The surface this nanobody covers on a clostridial 8-oxo-dGTP diphosphatase is assembled from helix, strand and loop, and it mixes aromatic and aliphatic side chains with charged ones. All structures and changes in binding described here come from computational prediction, and none has been measured in the laboratory.

The target sequence is: MAEYWDIYNKNFEKINKRVKRGDKLEDDEYHLVINAWIVNSKGEFLITQRVATKPHPLMWECTGGSAIEGDNPLDACVREIKEEVGLDIDVKTARHIGTTIRYYKNCPDILDVWLFKSDADISEITIQEEEVNDVMWADKKKILDLHYAGKFEANAFFGDVISKSEF

The starting nanobody is: QVQLVESGGGLVQPGRSLRLSCAASGYPLRYLLVAWYRQAPGKQRELVASIDYRGDTDYADSVKGRFTISRDNGKNTVYLQMNSLKPEDTAVYYCNVAFNDYWGQGTQVTVSS

Here is the predicted structure of the unmutated complex.
């Protein structure tokens, strides 16, 4: 099935336009990308490793992806979490971290970053093997070690999340 | 990082109406679950009404039929219309988003003769 993106203006308002995923966006048009961090009661974050066959191979990251047509930001977070790590996250635990625009040529986006709470055990995780090579609950020190080793994909607001890992 | 400011409280007689406002900055309210809470002296804070990002609303039994929560996305503001006010509605009213640990100063509503 072809996936479509709703299009937003720079003020994060839908402009009643959709485009097929992968098609070129016009100037001042943005699609929505979410990052969904998940923290447990021990202060650990659920991070996933990208498969070797995709861009940024074997890098560790939080869950994320493009919103599809009809998604609000939280719909996209819930869907991506379910797809990548198999969790039915409780949207009522959601906290907004930050939003920014990324000015990629022909495909600019709005990055919307969220934090969720879950105490799911690692045995409850089901990775999407086409996209995810590995998964772990990692504390702040582990994530920072990965980051300083060049093995963690640190998008916008990474510092805010890692330094302020409490609810 | 959404920031919320409550306003619209005051002293009113029983049976009258007030409209509270919750003005937001830093993020579009249309994408959030926003709720009104209230806290009377000596009581725990209680949920009064909520509106989620799909527009679905919910109300405490004590206010159903009298209070209406609504959202104006153009003004990035959530309202609580409070009709047929009773003395037991006297409280400080707060708006907040799900699981935000910070509470503003709220807005005082006092219903008395």
């Amino acid at each position: 099935m072809a996936e479509y993106w709703d299009i937003y203006n720079k003020n994060f308002e839908k402009i009643n336009k959709r485009v097929k995923r992968g098609d070129k966006l016009e100037d001042d048009e943005y699609h929505l990308v979410i990052n969904a961090w998940i923290v447990n009661s021990k202060g650990e974050f659920l991070i996933t490793q990208r498969v070797a066959t995709k861009p940024h191979p074997l890098m560790w990251e939080c869950t994320g992806g493009s919103a599809i047509e009809g998604d609000n930001p939280l719909d996209a977070c819930v869907r991506e979490i379910k797809e990548e790590v198999g969790l039915d996250i409780d949207v009522k635990t959601a906290r907004h971290i930050g939003t920014t625009i990324r000015y990629y040529k022909n495909c600019p986006d709005i990055l919307d970053v969220w934090l969720f709470k879950s105490d799911a055990d690692i045995s409850e995780i089901t990775i999407q093997e086409e996209e995810v090579n590995d998964v772990m609950w990692a504390d702040k020190k582990k994530i920072l070690d990965l980051h300083y080793a060049g093995k963690f994909e640190a998008n916008a607001f990474f510092g805010d999340v890692i330094s302020k890992s409490e609810f | 990082q959404v920031q919320l400011v409550e306003s619209g409280g005051g002293l009113v007689q029983p049976g009258r109406s007030l409209r509270l406002s919750c003005a937001a900055s830093g993020y579009p309210l249309r994408y959030l679950l926003v709720a009104w809470y209230r806290q009377a002296p000596g009581k725990q804070r209680e949920l009064v009404a909520s509106i989620d990002y799909r527009g679905d609303t919910d109300y405490a039994d004590s206010v159903k039929g009298r209070f209406t929560i609504s959202r104006d996305n153009g003004k990035n503001t959530v309202y609580l219309q409070m009709n047929s006010l009773k003395p037991e509605d006297t409280a400080v009213y707060y708006c907040n988003v799900a699981f935000n640990d910070y509470w503003g100063q709220g807005t005082q509503v006092t219903v008395s003769s």

Residues are numbered sequentially along each chain, without an antibody numbering scheme. In the starting model, the binder's CDR1 lies against target F12, W114 and their neighbours. CDR2 meets the helix bearing target L74 and D75, where binder R54 forms a salt bridge with D75, and CDR3 reaches target T93 and R95. Each step edits the incumbent, the best design so far, and is judged against it.

The first step changes Y to V at position 27 and D to P at position 101, and the binder plausibly binds worse in the model. Binder Y27 had rested against target F12, H96, D112 and W114 and hydrogen-bonded to D112, while D101 had paired with target R95. Valine lacks the ring and hydroxyl, and proline lacks the charge. No reliable pose emerges, and either edit could be responsible.

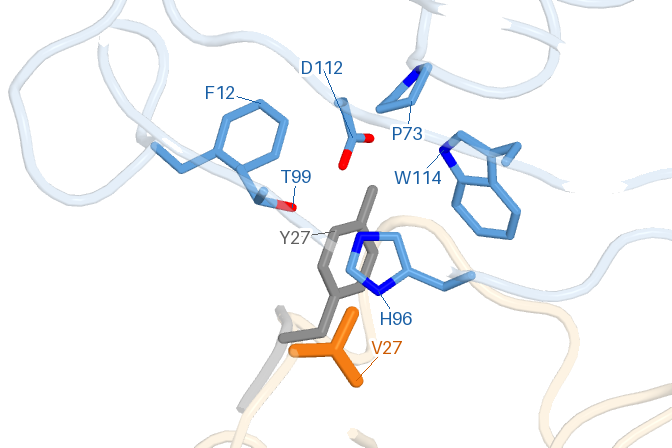
Y27V overlaid on the incumbent's pose near target F12, H96, D112 and W114, with the old side chain gray, the new one orange and target residues blue. In every panel, a dashed line is a polar contact in that particular model; the description keeps to bonds found in a majority of the models.

For Y to G at position 31 with N to D at position 100, the predicted call is a loss. Binder Y31 in CDR1 had hydrogen-bonded to the backbone of target F12 and lain against F12, N72 and P73, whereas N100 in CDR3 had no lasting contact. The variant cannot be placed with confidence. The missing ring is the likelier cause, though the added charge may contribute.

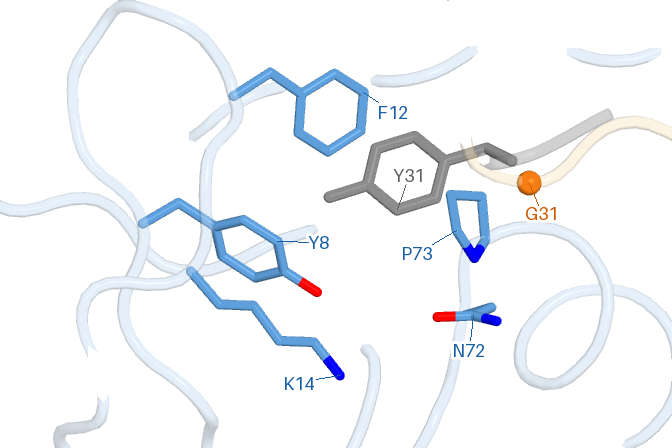
Y31G overlaid on the incumbent's pose near target F12, N72 and P73.

As a result of Y to G at position 53, predicted affinity is lost. This CDR2 tyrosine had covered target L74, D75 and V91, with a hydrogen bond to D75 and another from its backbone to N72. Glycine leaves no dependable pose, which suggests that the helix needs a side chain against it.

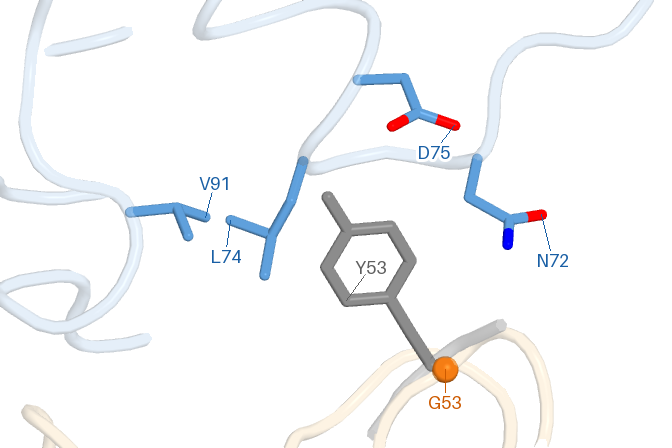
Y53G overlaid on the incumbent's pose near target N72, L74, D75 and V91.

With Y to E at position 31 and F to M at position 99, modelled affinity will probably decrease. Glutamate puts a charge where a ring had met target F12 and P73, and methionine replaces the CDR3 ring that lay on target T93 and R95. The pose is uncertain, and the two effects cannot be separated.

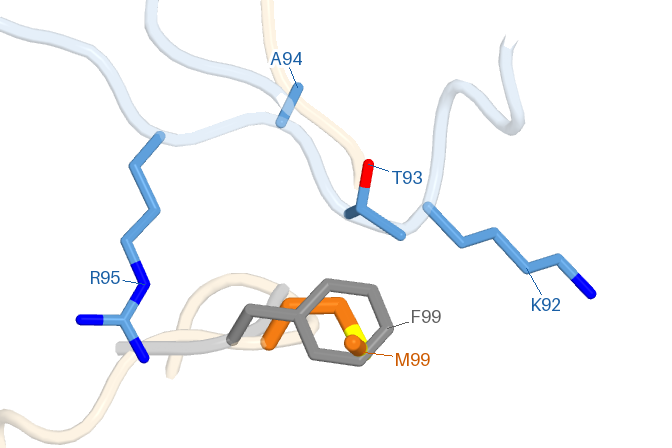
F99M overlaid on the incumbent's pose near target T93 and R95.

On this prediction, Y to T at position 27 would make binding weaker, and the model settles on no clear pose. Threonine keeps a hydroxyl but is probably too short to reach target D112 while filling the space beside F12, H96 and W114. Made alone, this edit shows the tyrosine's value in the model.

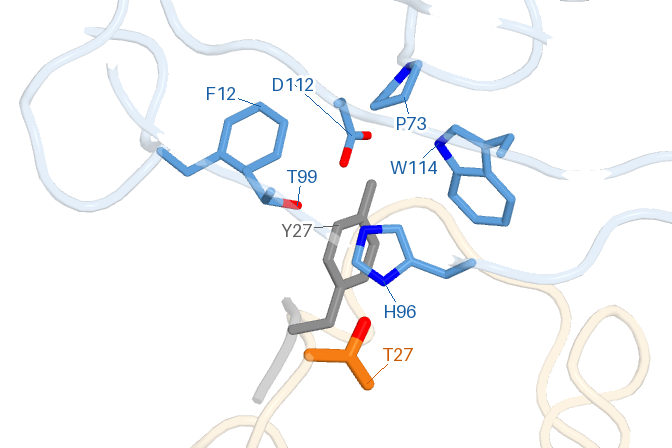
Y27T overlaid on the incumbent's pose near target F12, H96, D112 and W114.

With A to Y at position 98, predicted affinity rises. The CDR3 alanine had only grazed target K92 and A94, whereas tyrosine lies against K92. Lysine's long hydrocarbon stem makes a good partner for a ring, which may explain the gain. This variant becomes the incumbent, and in its pose binder D101 no longer holds target R95.

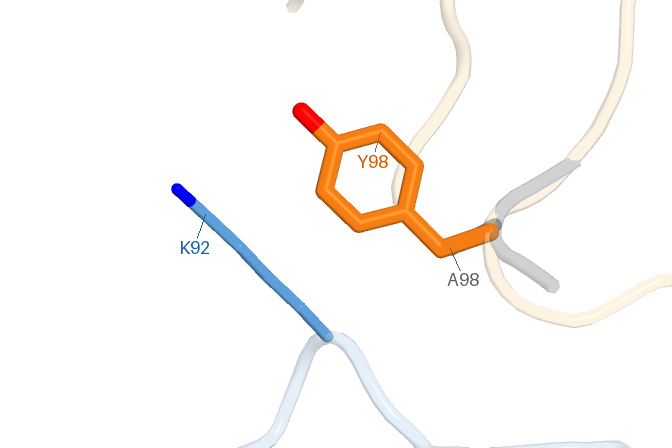
A98Y beside target K92.

After Y to F at position 53 and D to G at position 101, the binder is predicted to bind far worse, with no trustworthy pose. Phenylalanine could still cover target N72 and L74 but cannot hydrogen-bond to D75. Since D101 had no stable contact, the lost hydroxyl is the natural suspect, although glycine may also loosen CDR3.

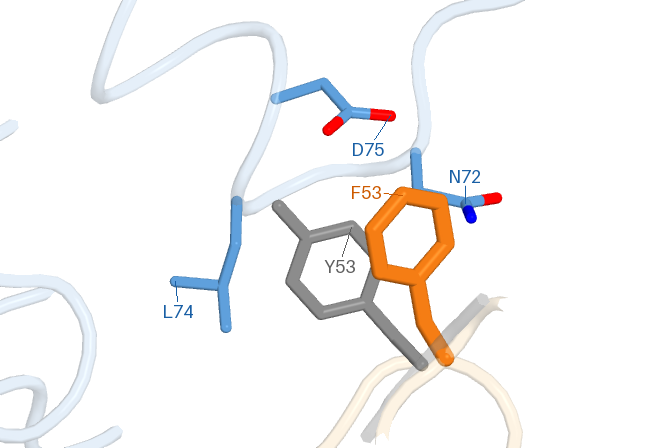
Y53F overlaid on the incumbent's pose near target N72, L74 and D75.

The computed call for Y to H at position 53 with F to M at position 99 is a large gain. Histidine keeps the hydrogen bond to target D75 and the contact with L74, exchanging N72 for V91. Methionine extends from target T93, which phenylalanine had touched, to A94 and K117. Binder L33 also settles onto target V91 and K92. A smaller ring and a more flexible chain may together allow a closer fit, but neither can be credited alone. Both pass into the new incumbent.

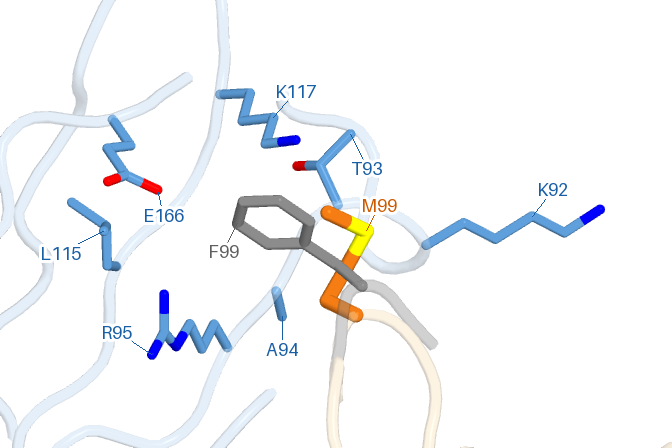
F99M among target K92, T93, A94, R95 and K117.

Following P to V at position 28, much of the predicted affinity is lost. This CDR1 proline had sat against target F12, and valine, though also nonpolar, yields no convincing pose. Proline stacks well on aromatic rings and restrains the backbone, so it may supply both a contact and the loop shape that positions binder Y27.

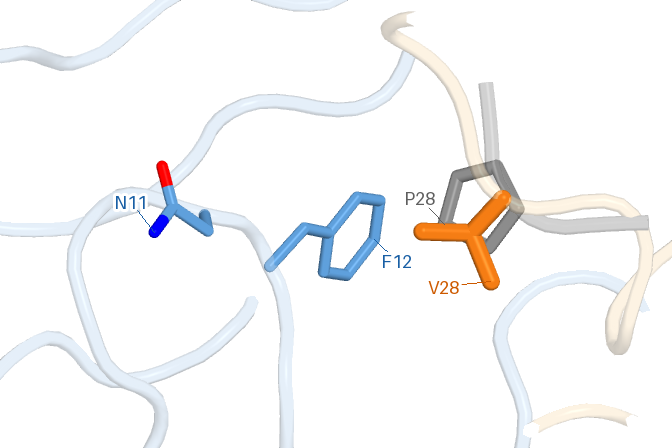
P28V overlaid on the incumbent's pose near target N11 and F12.

Given R to S at position 30 and M to N at position 99, affinity is expected to increase. Neither residue at position 30 in CDR1 engages the target consistently. Asparagine gives up methionine's reach to target K117, but hydrogen-bonds to the backbone of K92, T93 and A94 and rests against A94 and R95. An amide both donates and accepts hydrogen bonds, so it suits exposed backbone. This is the likelier source of the gain, though it is not isolated, and both edits are carried forward.

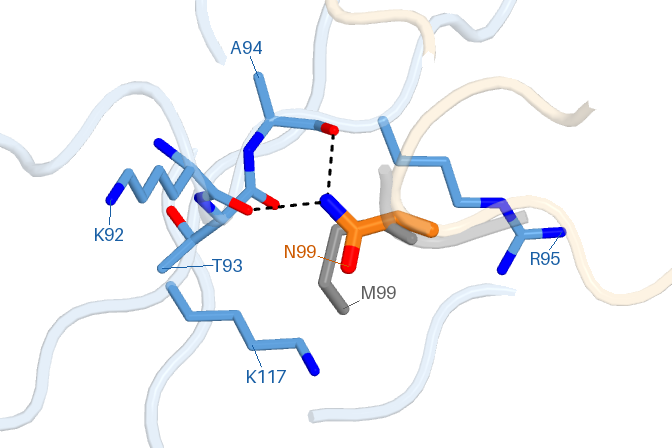
M99N beside target K92, T93, A94, R95 and K117.

In the model, H to Y at position 53 with N to F at position 99 would make binding much weaker. Tyrosine still bonds to target D75 but trades V91 for N72, which binder Y31 now touches too. Phenylalanine contacts target A94, R95 and W114, and its backbone bonds to R95, yet asparagine's bonds to the target backbone are gone. The new contacts apparently fail to make up for the old.

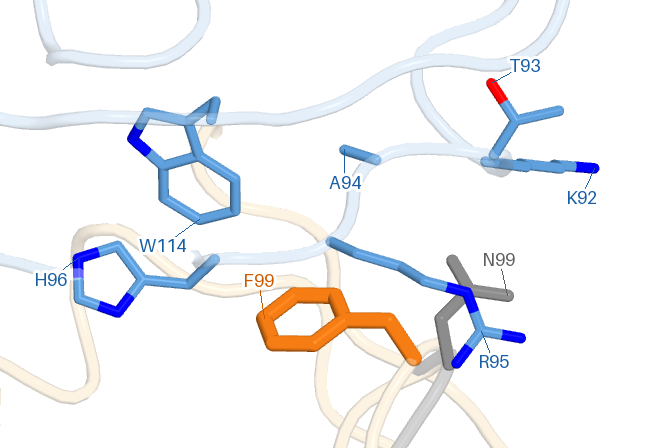
N99F near target K92, T93, A94, R95 and W114.

With H to Y at position 53 and Y to K at position 98, computed affinity falls sharply. Tyrosine reproduces histidine's contacts with target L74, V91 and D75, so these do not explain the fall. Lysine leaves target K92 and only brushes R95, perhaps because like charges repel. Binder L33 loses K92, binder N99 no longer rests against A94, and binder Y31 gains N72. The pattern suggests a shifted fit to which either edit may contribute.

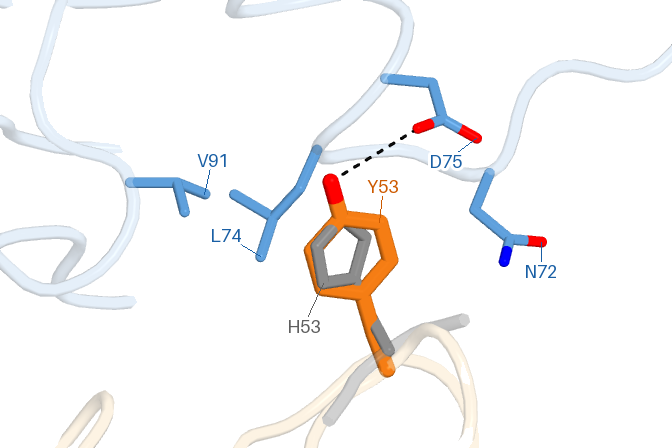
H53Y beside target N72, L74, D75 and V91.

Carrying L to S at position 33 and Y to V at position 98, the binder plausibly binds worse, as modelled. Serine gives up leucine's hold on target V91 and K92, and valine only skims K92 and A94, where tyrosine had lain against K92. Binder H53 loses its bond to D75, and binder Y27 exchanges target W114 for T99. Shrinking both side chains seems to unsettle the wider interface.

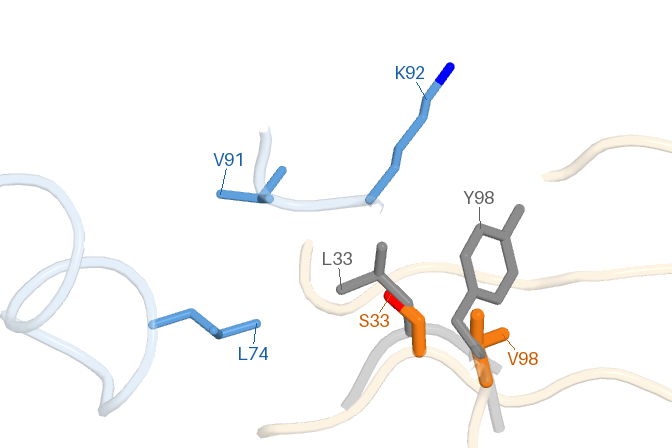
L33S and Y98V near target L74, V91 and K92.

For Y to E at position 27 with H to L at position 53, the predicted call is a large loss, and no credible pose remains. Glutamate would bring a negative charge toward target D112 in place of tyrosine's ring and hydrogen bond. Leucine could suit target L74 and V91 but cannot bond to D75. Either mismatch might suffice.

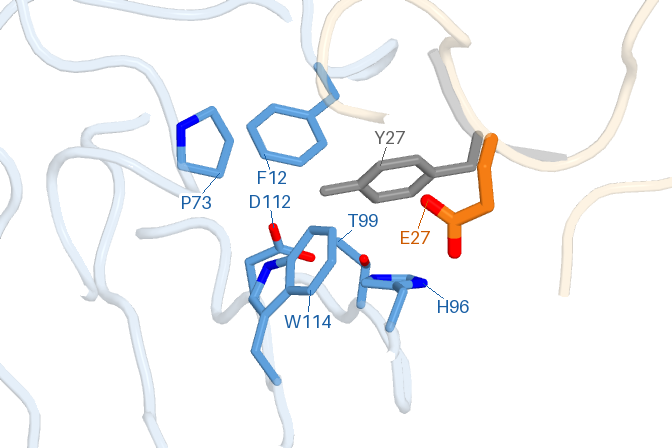
Y27E overlaid on the incumbent's pose near target F12, H96, D112 and W114.

As a result of H to Y at position 53 and N to V at position 99, predicted affinity drops steeply. Tyrosine keeps the D75 bond but moves from target L74 and V91 to N72. Valine touches target A94 and W114, but its side chain cannot replace asparagine's hydrogen bonds. Binder L33 again loses K92 and Y31 gains N72. Every return to tyrosine at position 53 fares far worse, though always alongside another edit.

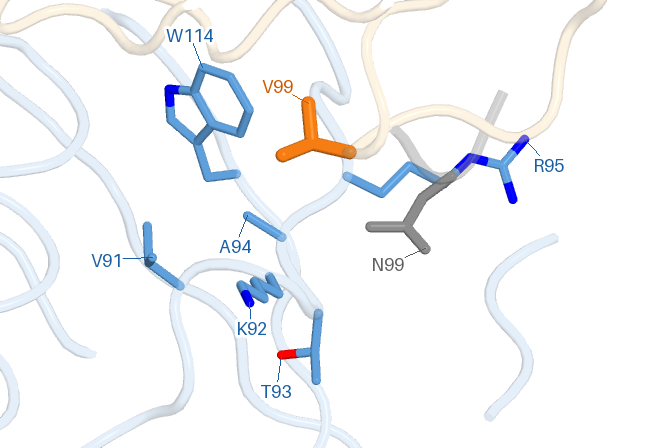
N99V near target K92, T93, A94, R95 and W114.

The best design overall is therefore the incumbent from the tenth step, with a confidently modelled interface and far better predicted binding than the start. It carries R to S at position 30, Y to H at position 53, A to Y at position 98 and F to N at position 99.

Its sequence is: QVQLVESGGGLVQPGRSLRLSCAASGYPLSYLLVAWYRQAPGKQRELVASIDHRGDTDYADSVKGRFTISRDNGKNTVYLQMNSLKPEDTAVYYCNVYNNDYWGQGTQVTVSS

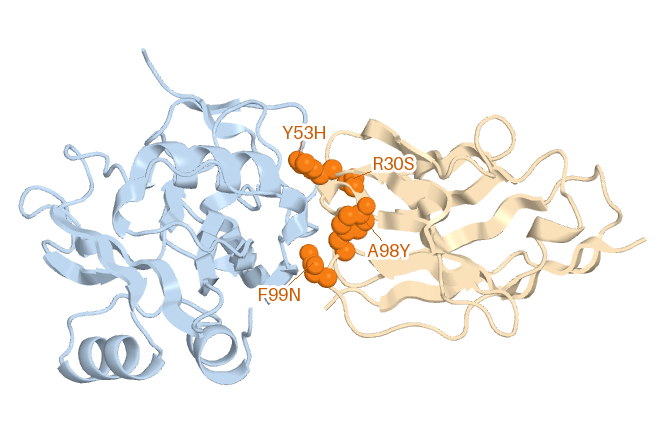
The whole final complex, with the target pale blue, the binder pale orange and side chains that differ from the start shown as orange spheres.

On this target, the predictions favor a CDR1 rich in rings: Y27 against target F12, H96 and W114 with its hydroxyl toward D112, P28 on F12, and Y31 bonded to the F12 backbone. Binder L32 covers target W114, and L33 covers V91 and K92. At position 53 they favor a polar ring that spans target L74 and V91 while bonding to D75, with histidine in the best designs and binder R54 pairing with the same aspartate. In CDR3 they favor an aromatic side chain at position 98 against target K92, and a small amide at position 99 for the backbone from K92 to A94.

The predictions argue against shortening Y27, replacing P28 or stripping position 53 of its side chain. On the less certain evidence of paired edits, they also discourage acidic residues at 27 and 31, glycine at 31, small side chains at 33 and 98, lysine at 98, and purely nonpolar side chains in place of H53 or N99.